Target, an HTH merR-type domain-containing protein from unclassified Acidobacteriota: MLDGLTIGELAQACEVSRDTLRFYEREKLLPSPRRSASGYRLYREEDAARVRFVRRAQAMGLTLDDIRELLRVRQLKTPEQCRGVAARLRARIQTVDEKIEQLRAFRGELASNLERCERAEFEARCCPVVLDLAGNGGAKEERRG

Starting design, a 73-residue minibinder: GDDDDDDDGDAAVARAEEAASSFFYLFYNTGSVPREDAESFLSKAADAVRKAGKLSRVVRLLVLLAALYLSNQ

The site is largely helical, with nonpolar target residues such as F53, M60 and L70 among charged ones such as R56, D66, E69 and R74. The binder meets it mainly through helices 1 and 3. Every structure and outcome here is computed, and nothing comes from a binding experiment. Each step makes one or more swaps in the binder and is compared with the parent, the best design so far.

Step 1. Binder Y25, in helix 1, rests against target V85 and L89, while E36, in helix 2, forms a salt bridge with target R92. What do Y25→L and E36→W do?

Prediction: The modelled interface deteriorates sharply. L25 only grazes target L89, and W36 finds no lasting partner. Lost packing and the lost charge pair could both contribute.

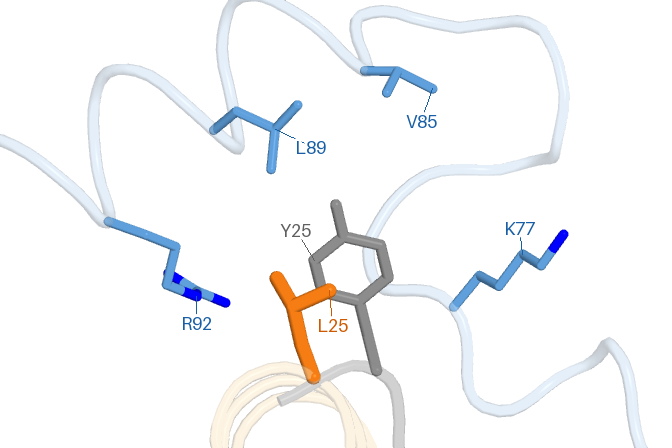
Y25→L near target K77, V85, L89 and R92, with the old side chain gray, the new one orange and target residues blue. Throughout, dashed lines are the polar contacts of just the one model drawn; the text follows the consensus of the predictions, so the two can differ.

Step 2. Binder F27, in helix 1, lies against target F53, R56, A57 and M60, with a backbone hydrogen bond to R56. How does F27→H fare?

Prediction: Predicted binding is greatly reduced. The binder can no longer be placed reliably, suggesting that a smaller, more polar ring suits this mostly nonpolar patch poorly.

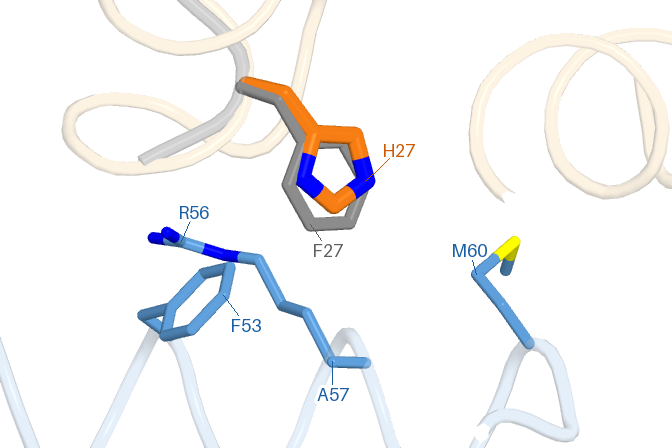
F27→H, overlaid on the parent's pose, with target F53, R56, A57 and M60.

Step 3. In helix 1, binder E18 brushes target G84, and Y25 contacts target V85 and L89. What follows from E18→K with Y25→L?

Prediction: The pair is predicted to be harmful. K18 has no stable contact, and L25 keeps only target V85. Leucine may cover this surface less well than tyrosine, though the charge reversal could also matter.

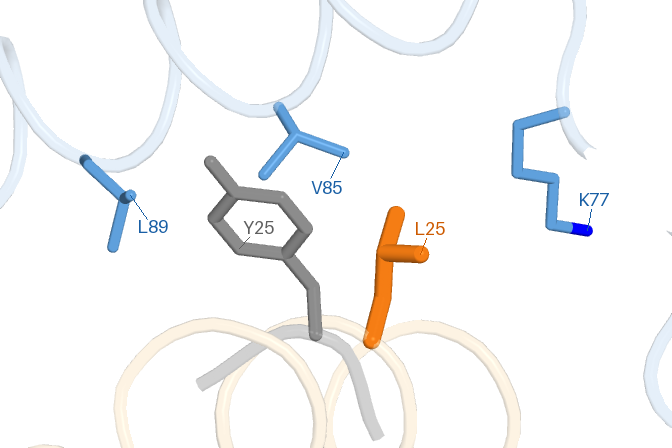
Y25→L beside target K77, V85 and L89.

Step 4. Binder Y25 sits against target V85 and L89, and N72, in helix 3, just reaches target M60. What about Y25→E with N72→S?

Prediction: The modelled interface improves, and both swaps enter the parent. E25 forms salt bridges with target R74 and K77, while S72 settles against target M60. Pairing an acid with basic neighbors plausibly repays the lost ring, but neither swap is tested alone.

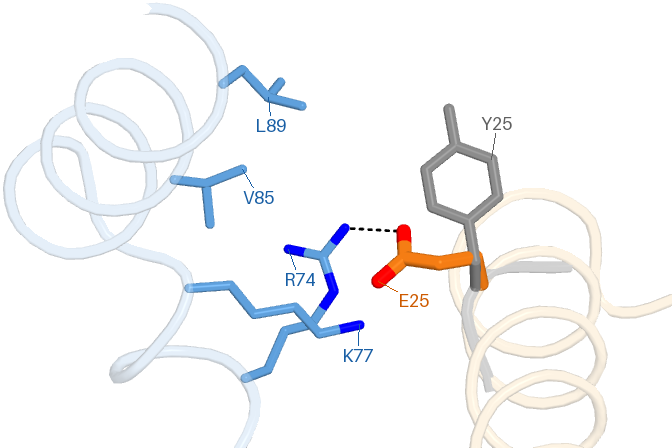
Y25→E among target R74, K77, V85 and L89.

Step 5. Binder V58, in helix 3, leans on target V73. What does V58→K do?

Prediction: The swap is predicted to be very harmful. K58 still meets target V73, and binder R57 gains packing against target E69, so the contacts do not explain the loss. A long, charged chain may be hard to accommodate here.

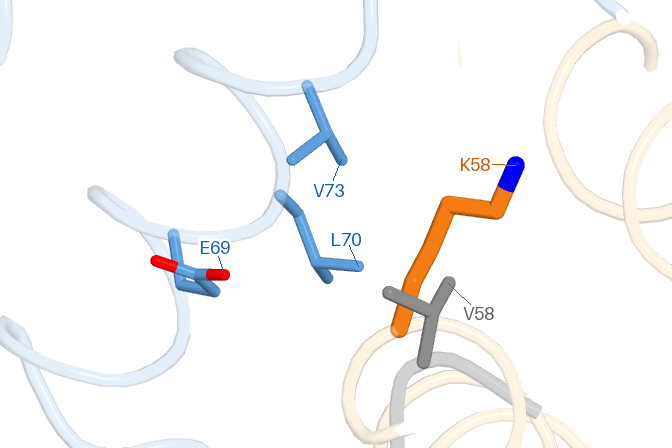
V58→K with target E69, L70 and V73.

Step 6. Binder E25 pairs with target R74 and K77, and F27 contacts target F53, R56 and M60. How do E25→D and F27→L fare?

Prediction: Predicted binding is much reduced. D25 bridges only to target R74. L27 keeps the backbone hydrogen bond to target R56 but loses the ring's packing, and binder S72 loses its packing against target M60. Both replacements may lack the necessary reach.

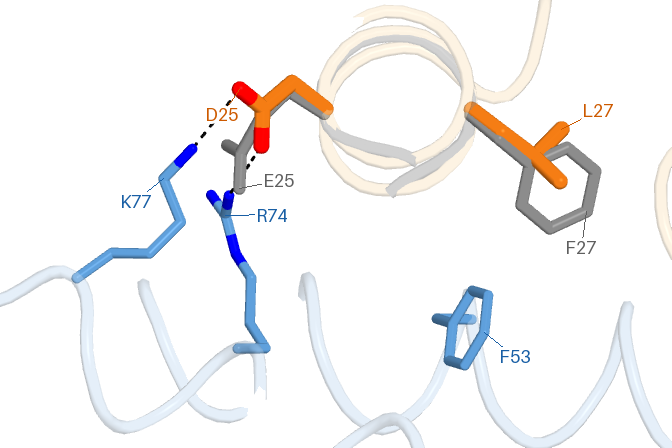
F27→L and E25→D near target F53, R74 and K77, with the parent overlaid on the new pose.

Step 7. Binder V58 still rests on target V73. What happens with V58→A?

Prediction: Predicted binding is improved, and this design becomes the parent. A58 keeps the contact with target V73, while neighboring binder R57 gains a salt bridge to target D66 and packing against E69. The smaller side chain may let helix 3 sit more favorably beside these acids.

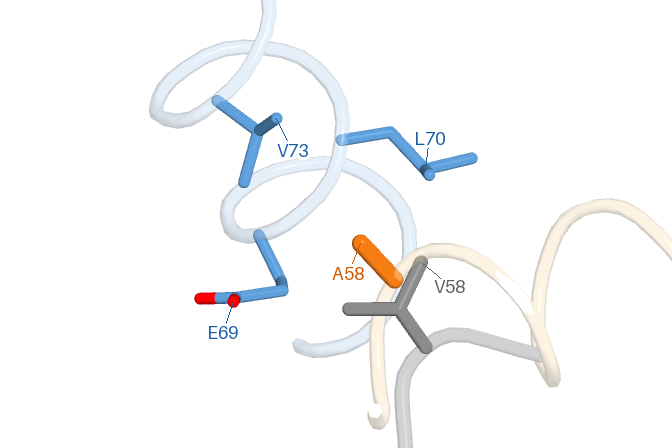
V58→A with target E69, L70 and V73.

Step 8. Binder F24, in helix 1, touches target F53, L70 and R74, while L61, in helix 3, touches target D66, E69 and L70. What comes of F24→W with L61→I?

Prediction: The modelled interface deteriorates. Both positions keep their partners, and I61 adds target L62, so the contacts offer no clear explanation. The larger ring or isoleucine's branching near the backbone might fit less comfortably.

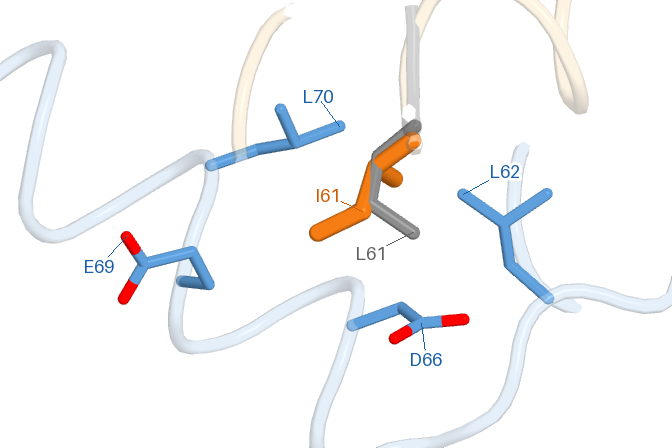
L61→I beside target L62, D66, E69 and L70.

Step 9. Binder L65, in helix 3, nestles against target M60 and L62. What is the effect of L65→S?

Prediction: This swap is predicted to be strongly harmful. S65 only skims target M60, L62 and L70, and binder R57 loses its salt bridge to target D66. Small, polar serine probably leaves this hydrophobic patch poorly covered.

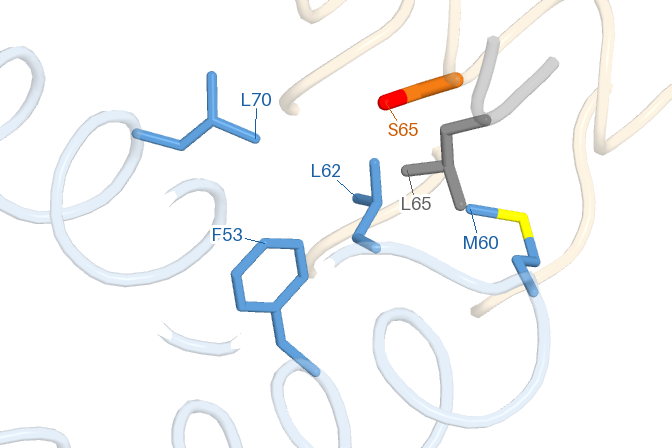
L65→S near target F53, M60, L62 and L70.

Step 10. In helix 3, binder R57 forms salt bridges with target D66 and E69, and binder Y69 lightly touches target M60. What do R57→H and Y69→W bring?

Prediction: Predicted binding is sharply reduced. H57 lies against target E69 without either bridge, W69 remains marginal at target M60, and binder L64 loses its packing against target L62. Histidine, shorter and mostly neutral, is probably a poor substitute for arginine, although the tryptophan may contribute.

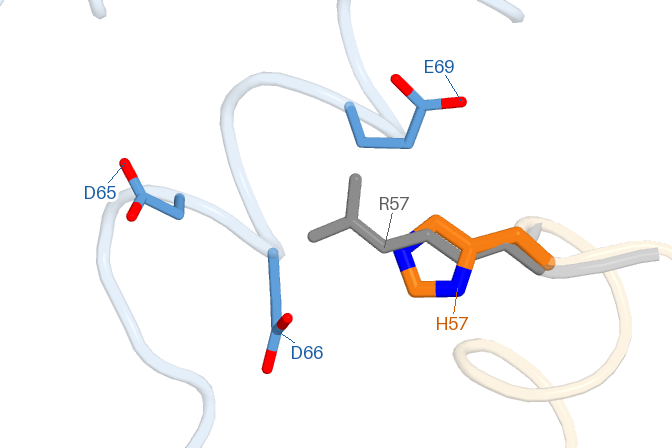
R57→H facing target D65, D66 and E69.

Step 11. Binder F24 meets target F53, L70 and R74, and F27 meets target F53, R56 and M60. How do F24→H and F27→Y fare?

Prediction: The modelled interface deteriorates greatly. H24 loses target F53 and Y27 loses target M60, though binder S21 gains a hydrogen bond to target K77. More polar rings seem ill suited to this surface, but their separate effects are unknown.

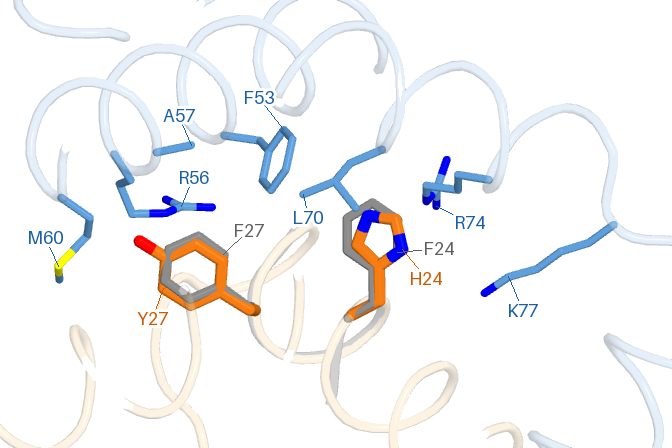
F27→Y and F24→H near target F53, R56, M60, L70 and R74, with the parent overlaid on the new pose.

Step 12. Binder Y28, in helix 1, contacts target A49, R50, F53 and R74, with a backbone hydrogen bond to R56. Binder L68, in helix 3, rests on target M60. What follows from Y28→V with L68→R?

Prediction: Together they are predicted to be very harmful. No dependable binding arrangement emerges. Valine may be too small to replace the ring, and arginine would bring charge to a nonpolar contact.

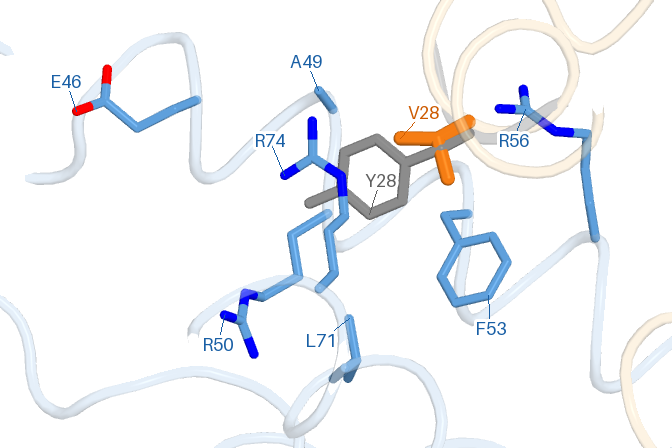
Y28→V, overlaid on the parent's pose, with target A49, R50, F53, R56 and R74.

Step 13. Binder Y28 spans target A49, R50, F53 and R74, while A58 touches target V73. What about Y28→E with A58→Y?

Prediction: Predicted binding is greatly reduced. The binder's position becomes uncertain, so new contacts cannot be read. Lost aromatic packing at position 28, crowding at 58, or both could be responsible.

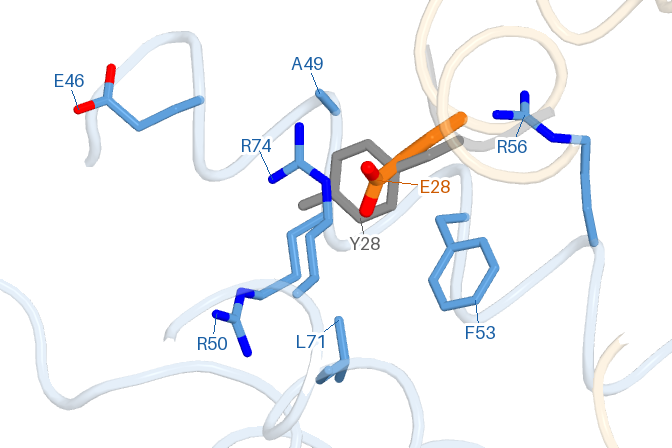
Y28→E, overlaid on the parent's pose, with target E46, A49, R50, F53 and R74.

Step 14. Binder G31, in the loop after helix 1, makes glancing contact with target R56. What does G31→F do?

Prediction: The modelled interface deteriorates severely, leaving no reliable placement. The loop may need glycine's backbone freedom, or there may be no room for a ring.

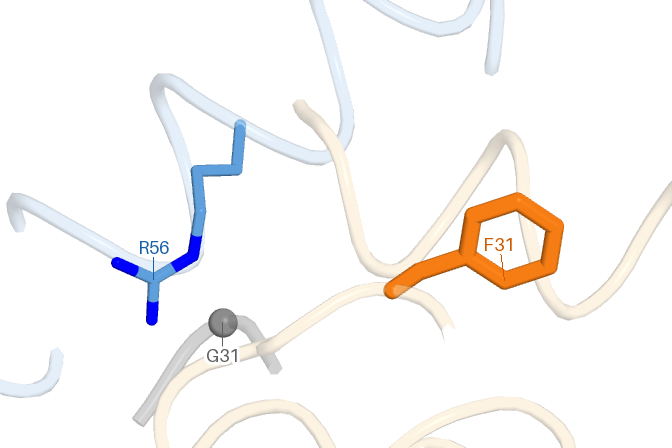
G31→F, overlaid on the parent's pose, beside target R56.

Step 15. Binder R57 pairs with target D66 and E69, and A58 sits against target V73. What comes of R57→W with A58→G?

Prediction: The combination is predicted to be highly harmful. W57 contacts target E69 and L89 but cannot form salt bridges, and G58 has no steady partner. Lost charge pairing may matter, as may glycine's tendency to loosen helices.

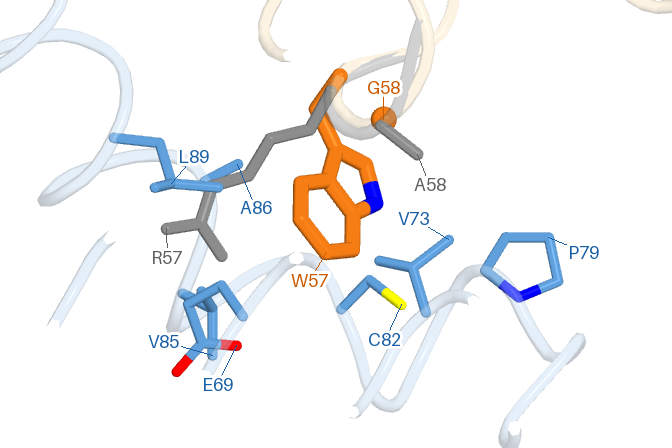
R57→W and A58→G near target E69, V73 and L89, with the parent overlaid on the new pose.

Step 16. Binder Y28 lies against target A49, R50, F53 and R74, and S72 now only brushes target M60. How do Y28→L and S72→R fare?

Prediction: Predicted binding is much reduced, and the binder has no trustworthy position. Leucine is hydrophobic but may not replace a broad, flat ring. The added arginine could also be at fault.

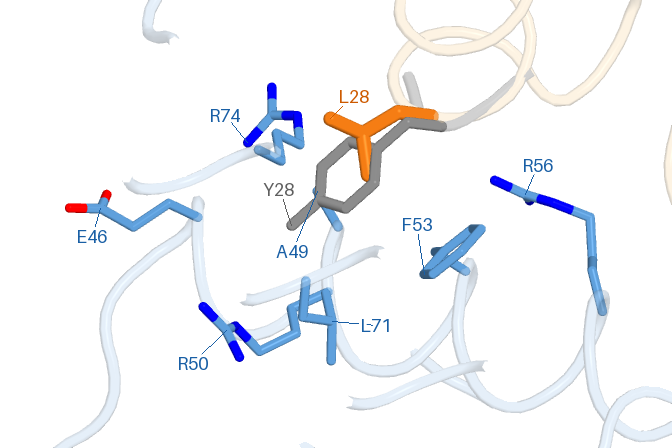
Y28→L, overlaid on the parent's pose, with target A49, R50, F53, R56 and R74.

The best design comes from step 7. It carries Y25→E, V58→A and N72→S, its interface is modelled with confidence, and its predicted binding is greatly improved over the start.

Final design: GDDDDDDDGDAAVARAEEAASSFFELFYNTGSVPREDAESFLSKAADAVRKAGKLSRAVRLLVLLAALYLSSQ

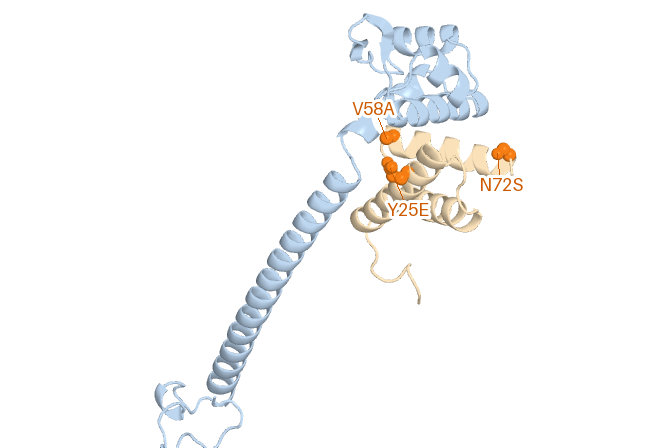
The final complex, with the target pale blue, the binder pale orange and the side chains changed from the start as orange spheres.

On binder helix 1, the predictions favor aromatic rings gathered around target F53: phenylalanines at 24 and 27 and tyrosine at 28. The evidence is most direct for F27, since the others change only in paired swaps. They also favor glutamate at 25, within reach of target R74, though it arrives together with S72, and glycine at loop position 31.

On helix 3, they favor arginine at 57 facing target D66 and E69, and a small alanine at 58 against target V73. Binder leucines 61, 62, 64, 65 and 68 cover the nonpolar surface of target M60, L62 and L70, although only L65 is tested alone.

The predictions argue against smaller or more polar side chains in the aromatic cluster or at 65, a bulky ring at 31, and lysine at 58. With less certainty, because those swaps come in pairs, they also discourage tyrosine or glycine at 58 and giving up the positive charge at 57.